# Sequence changes in a minibinder against glycine cleavage system protein H

Target, glycine cleavage system protein H from Enterococcaceae (possibly one domain of it): MRKESKQLWLEKKENTITVGLTPELQEELGEVNFADIAELGSIEAEDVLAEVEASKTVIEINAPISGKIVERNDKADEDPSILNAEDEQKNWLVVLEDVAETDWQQLTE

Starting minibinder, 93 residues: SEKLERLKEILDIYLNPIHIIVKHGPNNEESIRIIERLIEEFIREVEELELTDEEDKEFAEERIAFLYRLLERKKRKVERAKRRRGGGGRRRN

Computed backbone of the complex, before any changes:
């Protein structure tokens, strides 16, 4: 099941939610030159999920929902330009677990 | 503009090593001092460009602020490493 919030896509599968960049955010950023994605562990909604420097702007990406980061896109650490890809297998940031079902249901765009 | 393109070149020179230290460098005070020095050097290089276009100035200011946010992220990593030292965390021993 898929939702969008704060220019991020979220895809729920079983007990995980994957979070990545929408095409709208990718266009606003331009070419991503550097990204610093949050470390594994607990994150609260509105905490910094990533810091991004790109050709058009810099942004602080805030977590759209609370949970536990169990995977982060480590390839983006080495090659940030993959965050510009259309392929969601490349432009994702983190995988979350322990997201409250009520939080998921209440997530608004 | 020529100055904006030069600014972008300067940024690449400084952001790359700062990013590497933040992500892969030791979580200690020396890493913090190196990042601080790199940021100060970047600021001096930007000042030498003598930017006059307001959009170019805004671009520079945004990147300076971004570099300081990376410094703050490293400082938090250093503090976490200090707290985990006695607790047996998975950070550097």
């Amino acid at each position: 099941m898929r939702k969008e919030s704060k220019q991020l896509w979220l895809e729920k599968k079983e007990n995980t939610i994957t979070v990545g960049l929408t095409p709208e955010l990718q266009e606003e950023l331009g070419e991503v030159n550097f990204a610093d994605i949050a470390e594994l562990g607990s994150i609260e909604a509105e905490d910094v999920l990533a810091e991004v420097e790109a050709s058009k702007t810099v942004i602080e990406i805030n977590a759209p929902i609370s949970g536990k980061i169990v995977e982060r896109n480590d390839k983006a650490d080495e090659d940030p330009s993959i965050l510009n890809a259309e392929d969601e297998q490349k432009n994702w940031l983190v995988v979350l677990e322990d997201v409250a079902e009520t939080d998921w249901q209440q997530l608004t765009e | 503009s020529e100055k904006l393109e030069r600014l972008k070149e300067i940024l690449d020179i400084y952001l790359n090593p700062i990013h590497i230290i933040v992500k892969h460098g030791p979580n200690n005070e020396e890493s913090i001092r190196i990042i601080e020095r790199l940021i100060e050097e970047f600021i001096r290089e930007v000042e030498e460009l003598e930017l006059t276009d307001e959009e170019d100035k805004e671009f520079a200011e945004e990147r300076i602020a971004f570099l300081y946010r990376l410094l703050e992220r490293k400082k938090r990593k250093v503090e976490r490493a200090k707290r985990r030292r006695g607790g047996g965390g998975r950070r550097r021993n």

Every structure and every binding outcome below was computed by a prediction model; none was measured.

## Arg63→Leu

The first mutant carried one change, Arg63→Leu, in the third helix of the binder. It ranked lower than the parent sequence, here the starting design. Arg63 had formed a salt bridge with the target's Glu53, hydrogen-bonded through its side chain to the backbone of Ala54, and packed against Glu53, Thr57 and Val58. Leu63 kept only the contact with Val58. The likely reason is that leucine, being uncharged and nonpolar, could replace neither polar interaction.

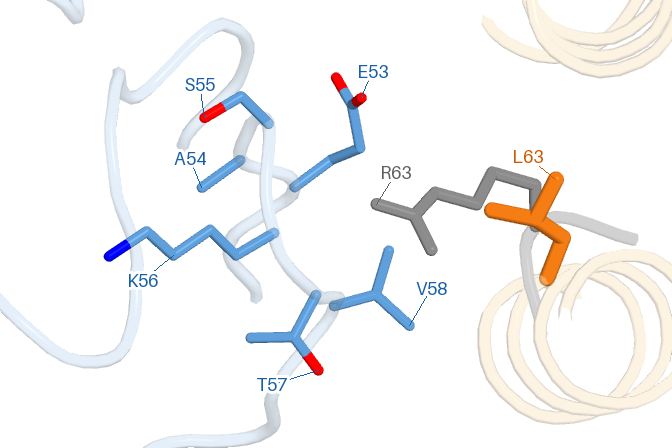
Close-up of Arg63→Leu, with the old side chain in gray, the new one in orange and target residues Glu53 to Val58 in blue. Only one of the repeated predictions is pictured each time, with dashes for its possible hydrogen bonds; a bond that most other predictions lack is treated as absent in the text.

## Arg6→Ile, His19→Leu, Lys23→Arg and Gly88→Arg

Three of these changes lay in the first helix and the fourth, Gly88→Arg, in a loop. Together they made the mutant less likely to bind, by the model. Leu19 still packed against the target's Phe34, but the hydrogen bond from His19 to the backbone of Ala35 was gone. Arg23 gave up the salt bridge Lys23 had made with Asp77, keeping a hydrogen bond to that residue's backbone instead. Leu15 also lost its contact with Phe34. Positions 6 and 88 had no steady contact before or after. The lost polar contacts may have contributed, though the four changes cannot be separated.

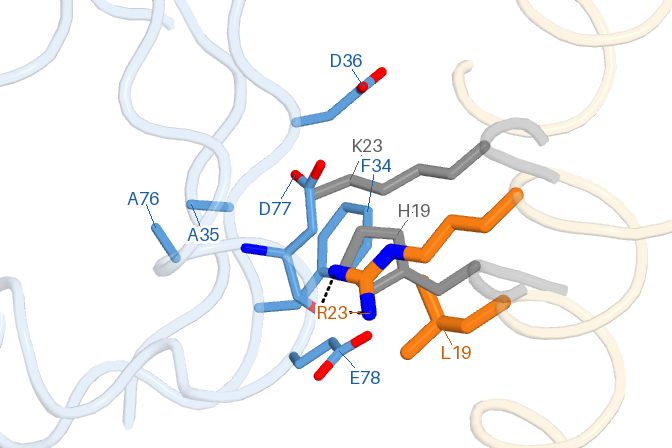
Close-up of Lys23→Arg and His19→Leu, with target residues Phe34 to Asp36 and Ala76 to Glu78.

## Val22→Arg, Phe66→Tyr, Arg73→Val and Arg80→His

This mutant changed one residue in the first helix and three in the third, and it ranked far lower than the parent sequence. The model gave no placement reliable enough to read new contacts from. In the parent sequence, Phe66 packed against the target's Glu51, Val52, Glu53 and Val58, while Arg73 held Asp36 by a salt bridge and the backbone of Ile37 by a hydrogen bond. Val22 and Arg80 had only marginal contacts. Valine cannot form a salt bridge, so the change at 73 plausibly hurt, but its share of the loss is unknown.

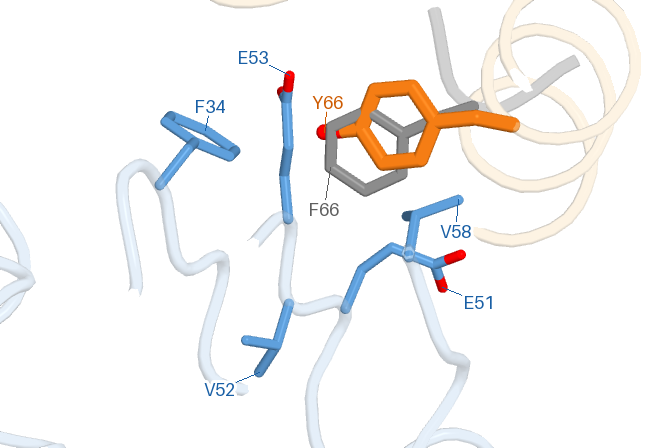
Close-up of Phe66→Tyr, with target residues Phe34, Glu51, Val52, Glu53 and Val58.

## Asn16→Asp, His24→Asn, Arg69→Phe and Arg73→Lys

Two changes fell in the first helix and two in the third. By the model, this mutant was far less likely to bind, and again its pose could not be trusted. Asn16 had packed against the target's Phe34, Arg69 had paired with Glu51, and Arg73 with Asp36; His24 had no steady contact. Phe69 removed a positive charge that had faced an acidic residue, which may be part of the explanation. Lys73 kept its charge, so charge alone would not explain any harm there.

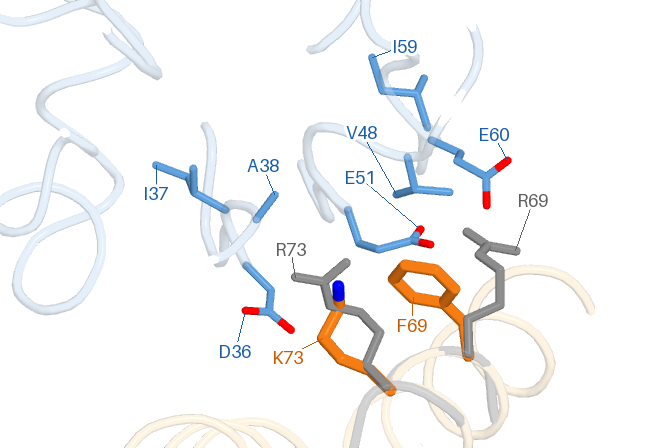
Close-up of Arg73→Lys and Arg69→Phe, laid onto the earlier design's pose, with target residues Asp36 to Ala38, Val48, Glu51, Ile59 and Glu60.

## Phe66→His, Leu70→Phe, Arg73→His and Arg80→Leu

All four changes sat in the third helix. The mutant fell far below the parent sequence in rank, without a dependable pose. Phe66 and Arg73 were the main contact residues among them; Leu70 lay at the margin of the target's Asp36 and Glu51, and Arg80 at that of Glu39. Histidine is smaller and more polar than phenylalanine, so it was probably a poorer fit for the packing role at 66, but the other three changes may have mattered as much.

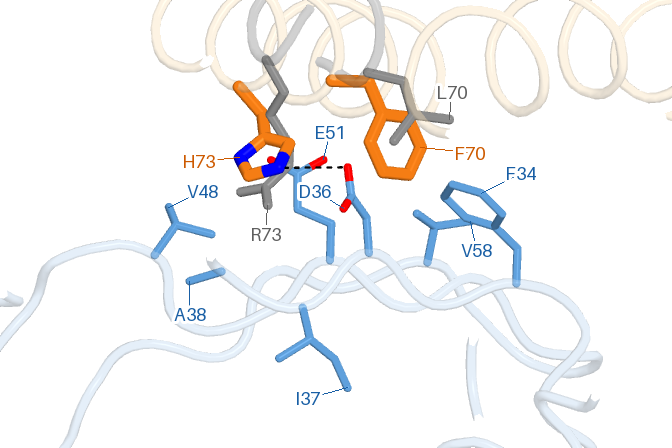
Close-up of Arg73→His and Leu70→Phe, with target residues Phe34, Asp36 to Ala38, Val48, Glu51 and Val58.

## Leu11→Asp

Leu11, in the first helix, only brushed the target's Glu53. Changing it alone to aspartate left the mutant far less likely to bind, by the model, with no pose to rely on. Because nothing else was altered, the loss belongs to this change. Aspartate places a negative charge near a glutamate, and the resulting repulsion is a plausible cause. The parent's slight contact would not by itself have suggested so large an effect.

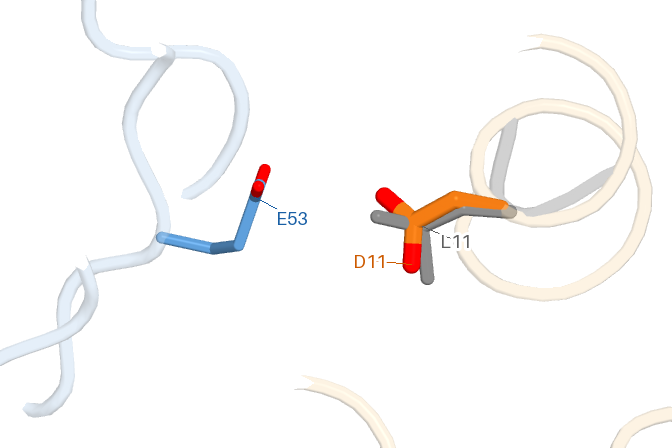
Close-up of Leu11→Asp, laid onto the earlier design's pose, with target residue Glu53.

## Lys8→Arg, Ile21→Val, Lys23→Ile and Asn27→Tyr

Three changes were in the first helix and one, Asn27→Tyr, in the loop after it. This mutant ranked higher than the parent sequence, and all four changes were carried forward. Arg8 gained a hydrogen bond to the backbone of the target's Ser55, and Tyr27 gained one to Glu39. Ile23 still packed against Asp36 and Asp77 but lost lysine's salt bridge and hydrogen bond. Lys77 newly paired with Asp36, while position 21 stayed without steady contact. The new hydrogen bonds may have outweighed what was lost at 23; no single change can be credited.

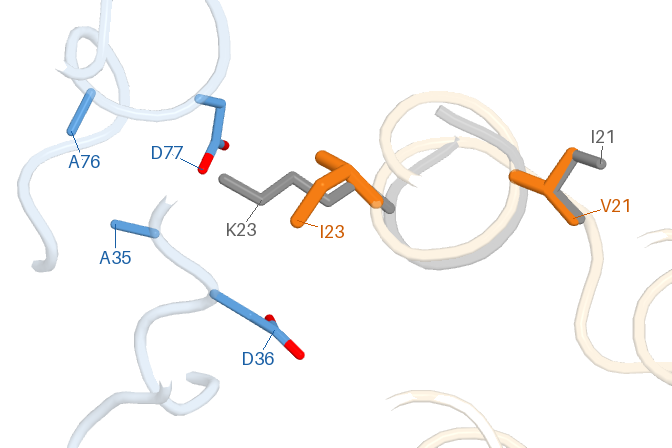
Close-up of Lys23→Ile and Ile21→Val, with target residues Ala35, Asp36, Ala76 and Asp77.

## Leu11→Val and Arg73→Lys

Made on the new parent sequence, this pair of changes lowered the mutant's rank. Val11 kept the same marginal contact with the target's Glu53. Lys73 held the salt bridge with Asp36 and added one with Glu51, but lost arginine's packing against Val48 and Glu51. Elsewhere, Tyr27 lost its hydrogen bond to Glu39, and Ile23 and Leu70 each lost a contact. These scattered losses may account for the result, but they cannot be assigned to either change.

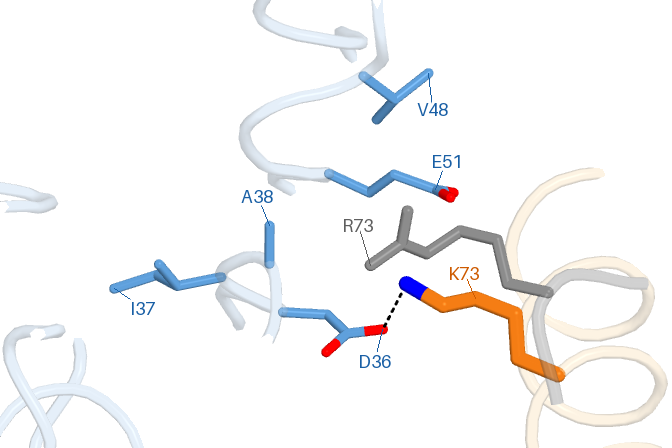
Close-up of Arg73→Lys, with target residues Asp36 to Ala38, Val48 and Glu51.

## His19→Lys

This single change in the first helix made the mutant more likely to bind, by the model, and Lys19 entered the parent sequence. Its contacts at first suggest otherwise: His19 had packed against the target's Phe34 and hydrogen-bonded to the backbone of Asp77, whereas Lys19 kept only the packing. Ile23 shifted its contact from Asp36 to Phe34, and Arg73 gained a hydrogen bond to the backbone of Asp36. Lysine's positive charge may suit the acidic surroundings, but the contacts do not settle the matter.

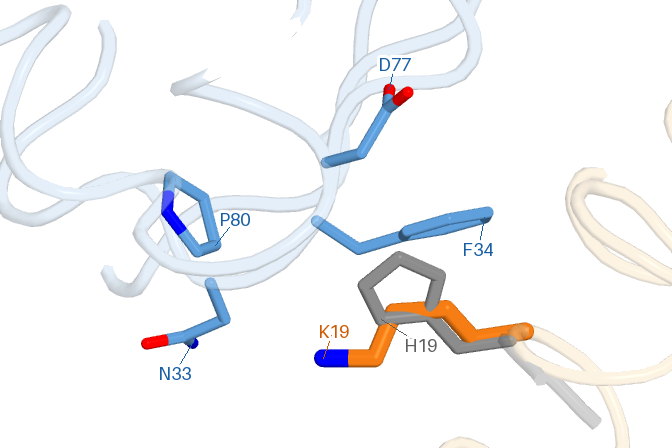
Close-up of His19→Lys, with target residues Asn33, Phe34, Asp77 and Pro80.

## Ile23→Val and Glu62→Met

One change trimmed a side chain in the first helix; the other replaced a charged residue in the third. The mutant ranked above the parent sequence, and both changes were kept. Val23 packed against the target's Phe34 and Asp77 just as isoleucine had. Met62 packed against Val58, where Glu62 had made only marginal contact. An uncharged side chain probably suits that valine better, although the two changes were not tested apart and contacts from Arg63 and Leu70 were lost.

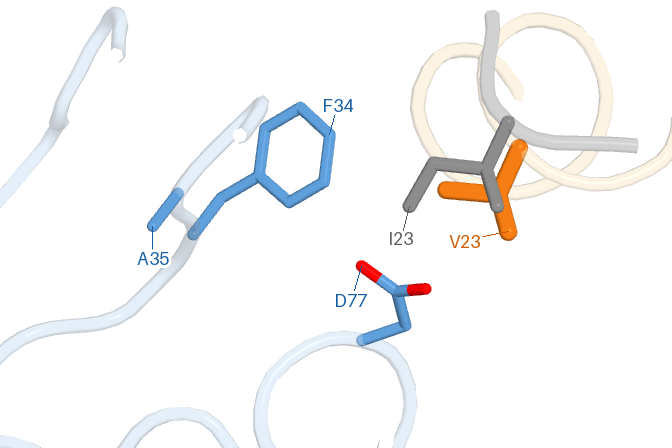
Close-up of Ile23→Val, with target residues Phe34, Ala35 and Asp77.

## Leu11→Ile and Phe66→Glu

With these two changes, the mutant was far less likely to bind, by the model, and no trustworthy pose emerged. Phe66 had packed against the target's Phe34, Glu51, Val52, Glu53 and Val58. Glutamate would bring a negative charge to a site that includes two glutamates, a plausible source of repulsion. Leu11→Ile was the milder substitution, but its effect was not isolated.

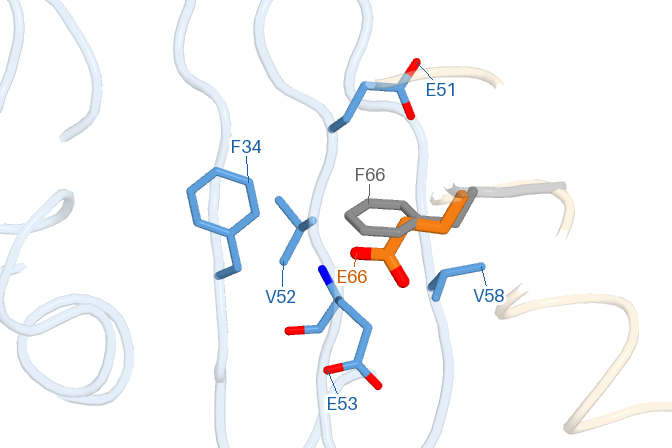
Close-up of Phe66→Glu, laid onto the earlier design's pose, with target residues Phe34, Glu51, Val52, Glu53 and Val58.

## Leu15→Met, Val23→Ala, Arg73→Lys and Lys77→Glu

Two changes lay in the first helix and two in the third, and the mutant ranked far below the parent sequence. Met15 kept leucine's packing against the target's Phe34 and Glu53. Ala23 lost contact with Phe34 and Asp77. Lys73 kept the salt bridge with Asp36 but not the hydrogen bond to its backbone, and Glu77 lost the salt bridges Lys77 had made with Asp36 and Glu39. Reversing the charge opposite those acids probably contributed, without being shown to act alone.

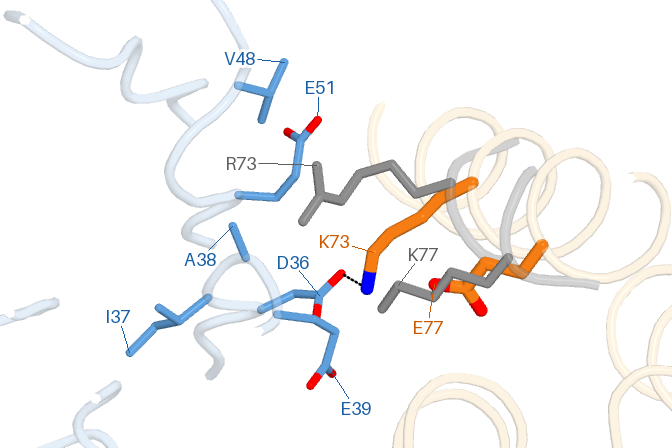
Close-up of Arg73→Lys and Lys77→Glu, with target residues Asp36 to Glu39, Val48 and Glu51.

## Lys19→Glu, Tyr27→Asn, Glu40→Arg and Arg90→Glu

These changes were spread over the first helix, its following loop, the second helix and the tail. The model placed the mutant far lower than the parent sequence. Glu19 still packed against the target's Phe34 but lost lysine's hydrogen bond to the backbone of Asn33. Asn27 lost tyrosine's hydrogen bond to Glu39. Positions 40 and 90 had no steady contact in either design. The lost hydrogen bonds offer a partial explanation at most.

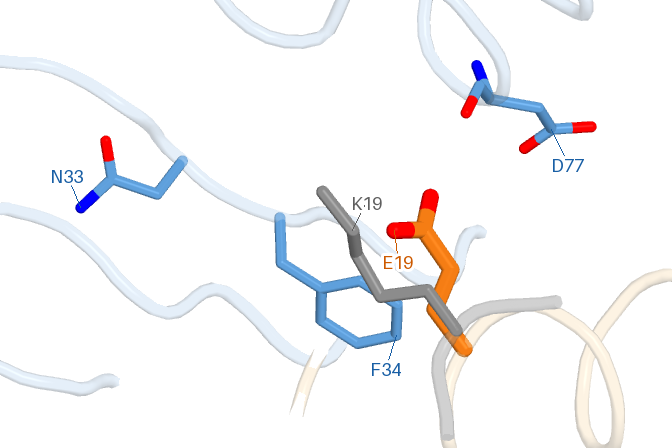
Close-up of Lys19→Glu, with target residues Asn33, Phe34 and Asp77.

## Asp12→Ala, Lys19→Arg, Met62→Leu and Arg92→Asn

This mutant, altered at two first-helix positions, one in the third helix and one in the tail, was less likely to bind, by the model. Arg19 packed against the target's Phe34 but lacked lysine's hydrogen bond to the backbone of Asn33. Leu62 still packed against Val58. Arg63 gained contacts, whereas Leu15 and Val23 each lost one. Positions 12 and 92 had no steady contact. The mixed picture does not identify a cause.

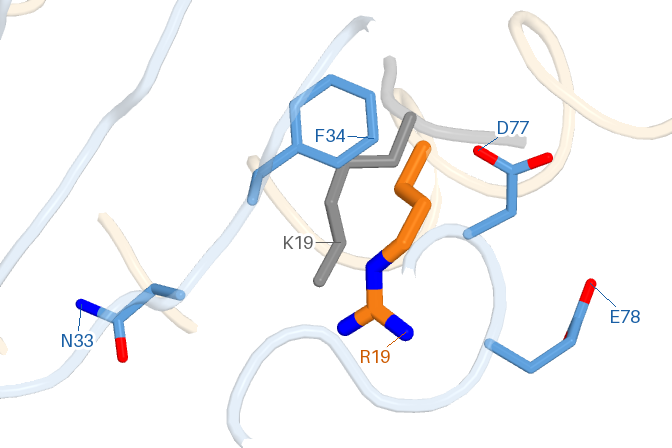
Close-up of Lys19→Arg, with target residues Asn33, Phe34, Asp77 and Glu78.

## Met62→Ile

Changed alone, position 62 in the third helix gave a mutant that ranked lower than the parent sequence. Ile62 packed against the target's Val58, as Met62 had, so the listed contacts do not explain the drop. Isoleucine's branched, less flexible shape may fit less well there.

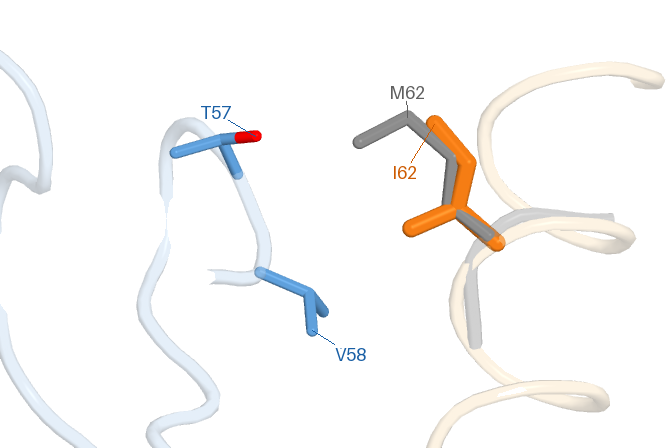
Close-up of Met62→Ile, with target residues Thr57 and Val58.

## Phe66→Met

This lone change in the third helix made the mutant far less likely to bind, by the model. Met66 still packed against the target's Phe34, Glu53 and Val58 but lost Glu51 and Val52. Contacts made by Val23, Arg73 and Lys77 also disappeared. Methionine is nonpolar too, so the loss suggests that phenylalanine's broad aromatic ring mattered here, not merely its lack of charge.

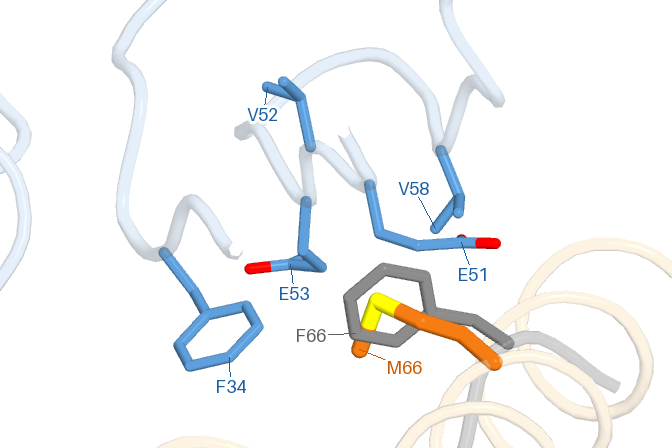
Close-up of Phe66→Met, with target residues Phe34, Glu51, Val52, Glu53 and Val58.

## The highest-ranked design

The highest-ranked design overall was the mutant that introduced Val23 and Met62. It differed from the start by Lys8→Arg, His19→Lys, Ile21→Val, Lys23→Val, Asn27→Tyr and Glu62→Met, and was far more likely to bind, by the model.

Highest-ranked minibinder: SEKLERLREILDIYLNPIKIVVVHGPYNEESIRIIERLIEEFIREVEELELTDEEDKEFAEMRIAFLYRLLERKKRKVERAKRRRGGGGRRRN

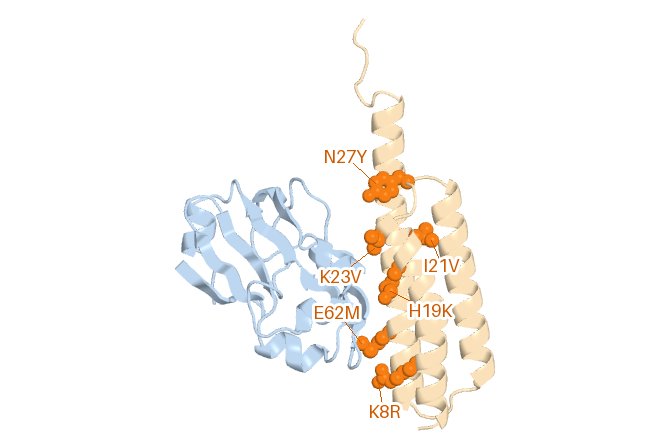
The whole final complex, with the target in pale blue, the binder in pale orange and the side chains that differ from the start as orange spheres.

## What this target wants from a binder

The predictions favored a nonpolar centre surrounded by positive charge. Phenylalanine at 66 had the strongest support: methionine alone cost a great deal, and tyrosine, histidine and glutamate each appeared in mutants that ranked far lower. Leucine at 11 was also favored, with aspartate alone strongly disfavored; valine and isoleucine were tried only alongside other changes. At 62, methionine was preferred to isoleucine.

Around that centre, arginine at 63 was favored over leucine for reaching the target's Glu53 and Ala54. Arginine at 73, facing Asp36, was never improved upon, though every replacement came with other changes. Arg69 and Lys77 also met acidic residues, and their replacements fared badly only in combination. Lysine at 19 was preferred to histidine, while leucine was tried there only in the earlier histidine-bearing parent, and arginine and glutamate only in company. Valine at 23 and tyrosine at 27 belonged to the highest-ranked design, but their separate contributions remain unknown.

The predictions therefore advise against placing negative charge near the target's Asp36, Glu39, Glu51 and Glu53, and against giving up the aromatic ring at 66. They also caution that a retained contact does not guarantee a retained rank, as Met62→Ile showed.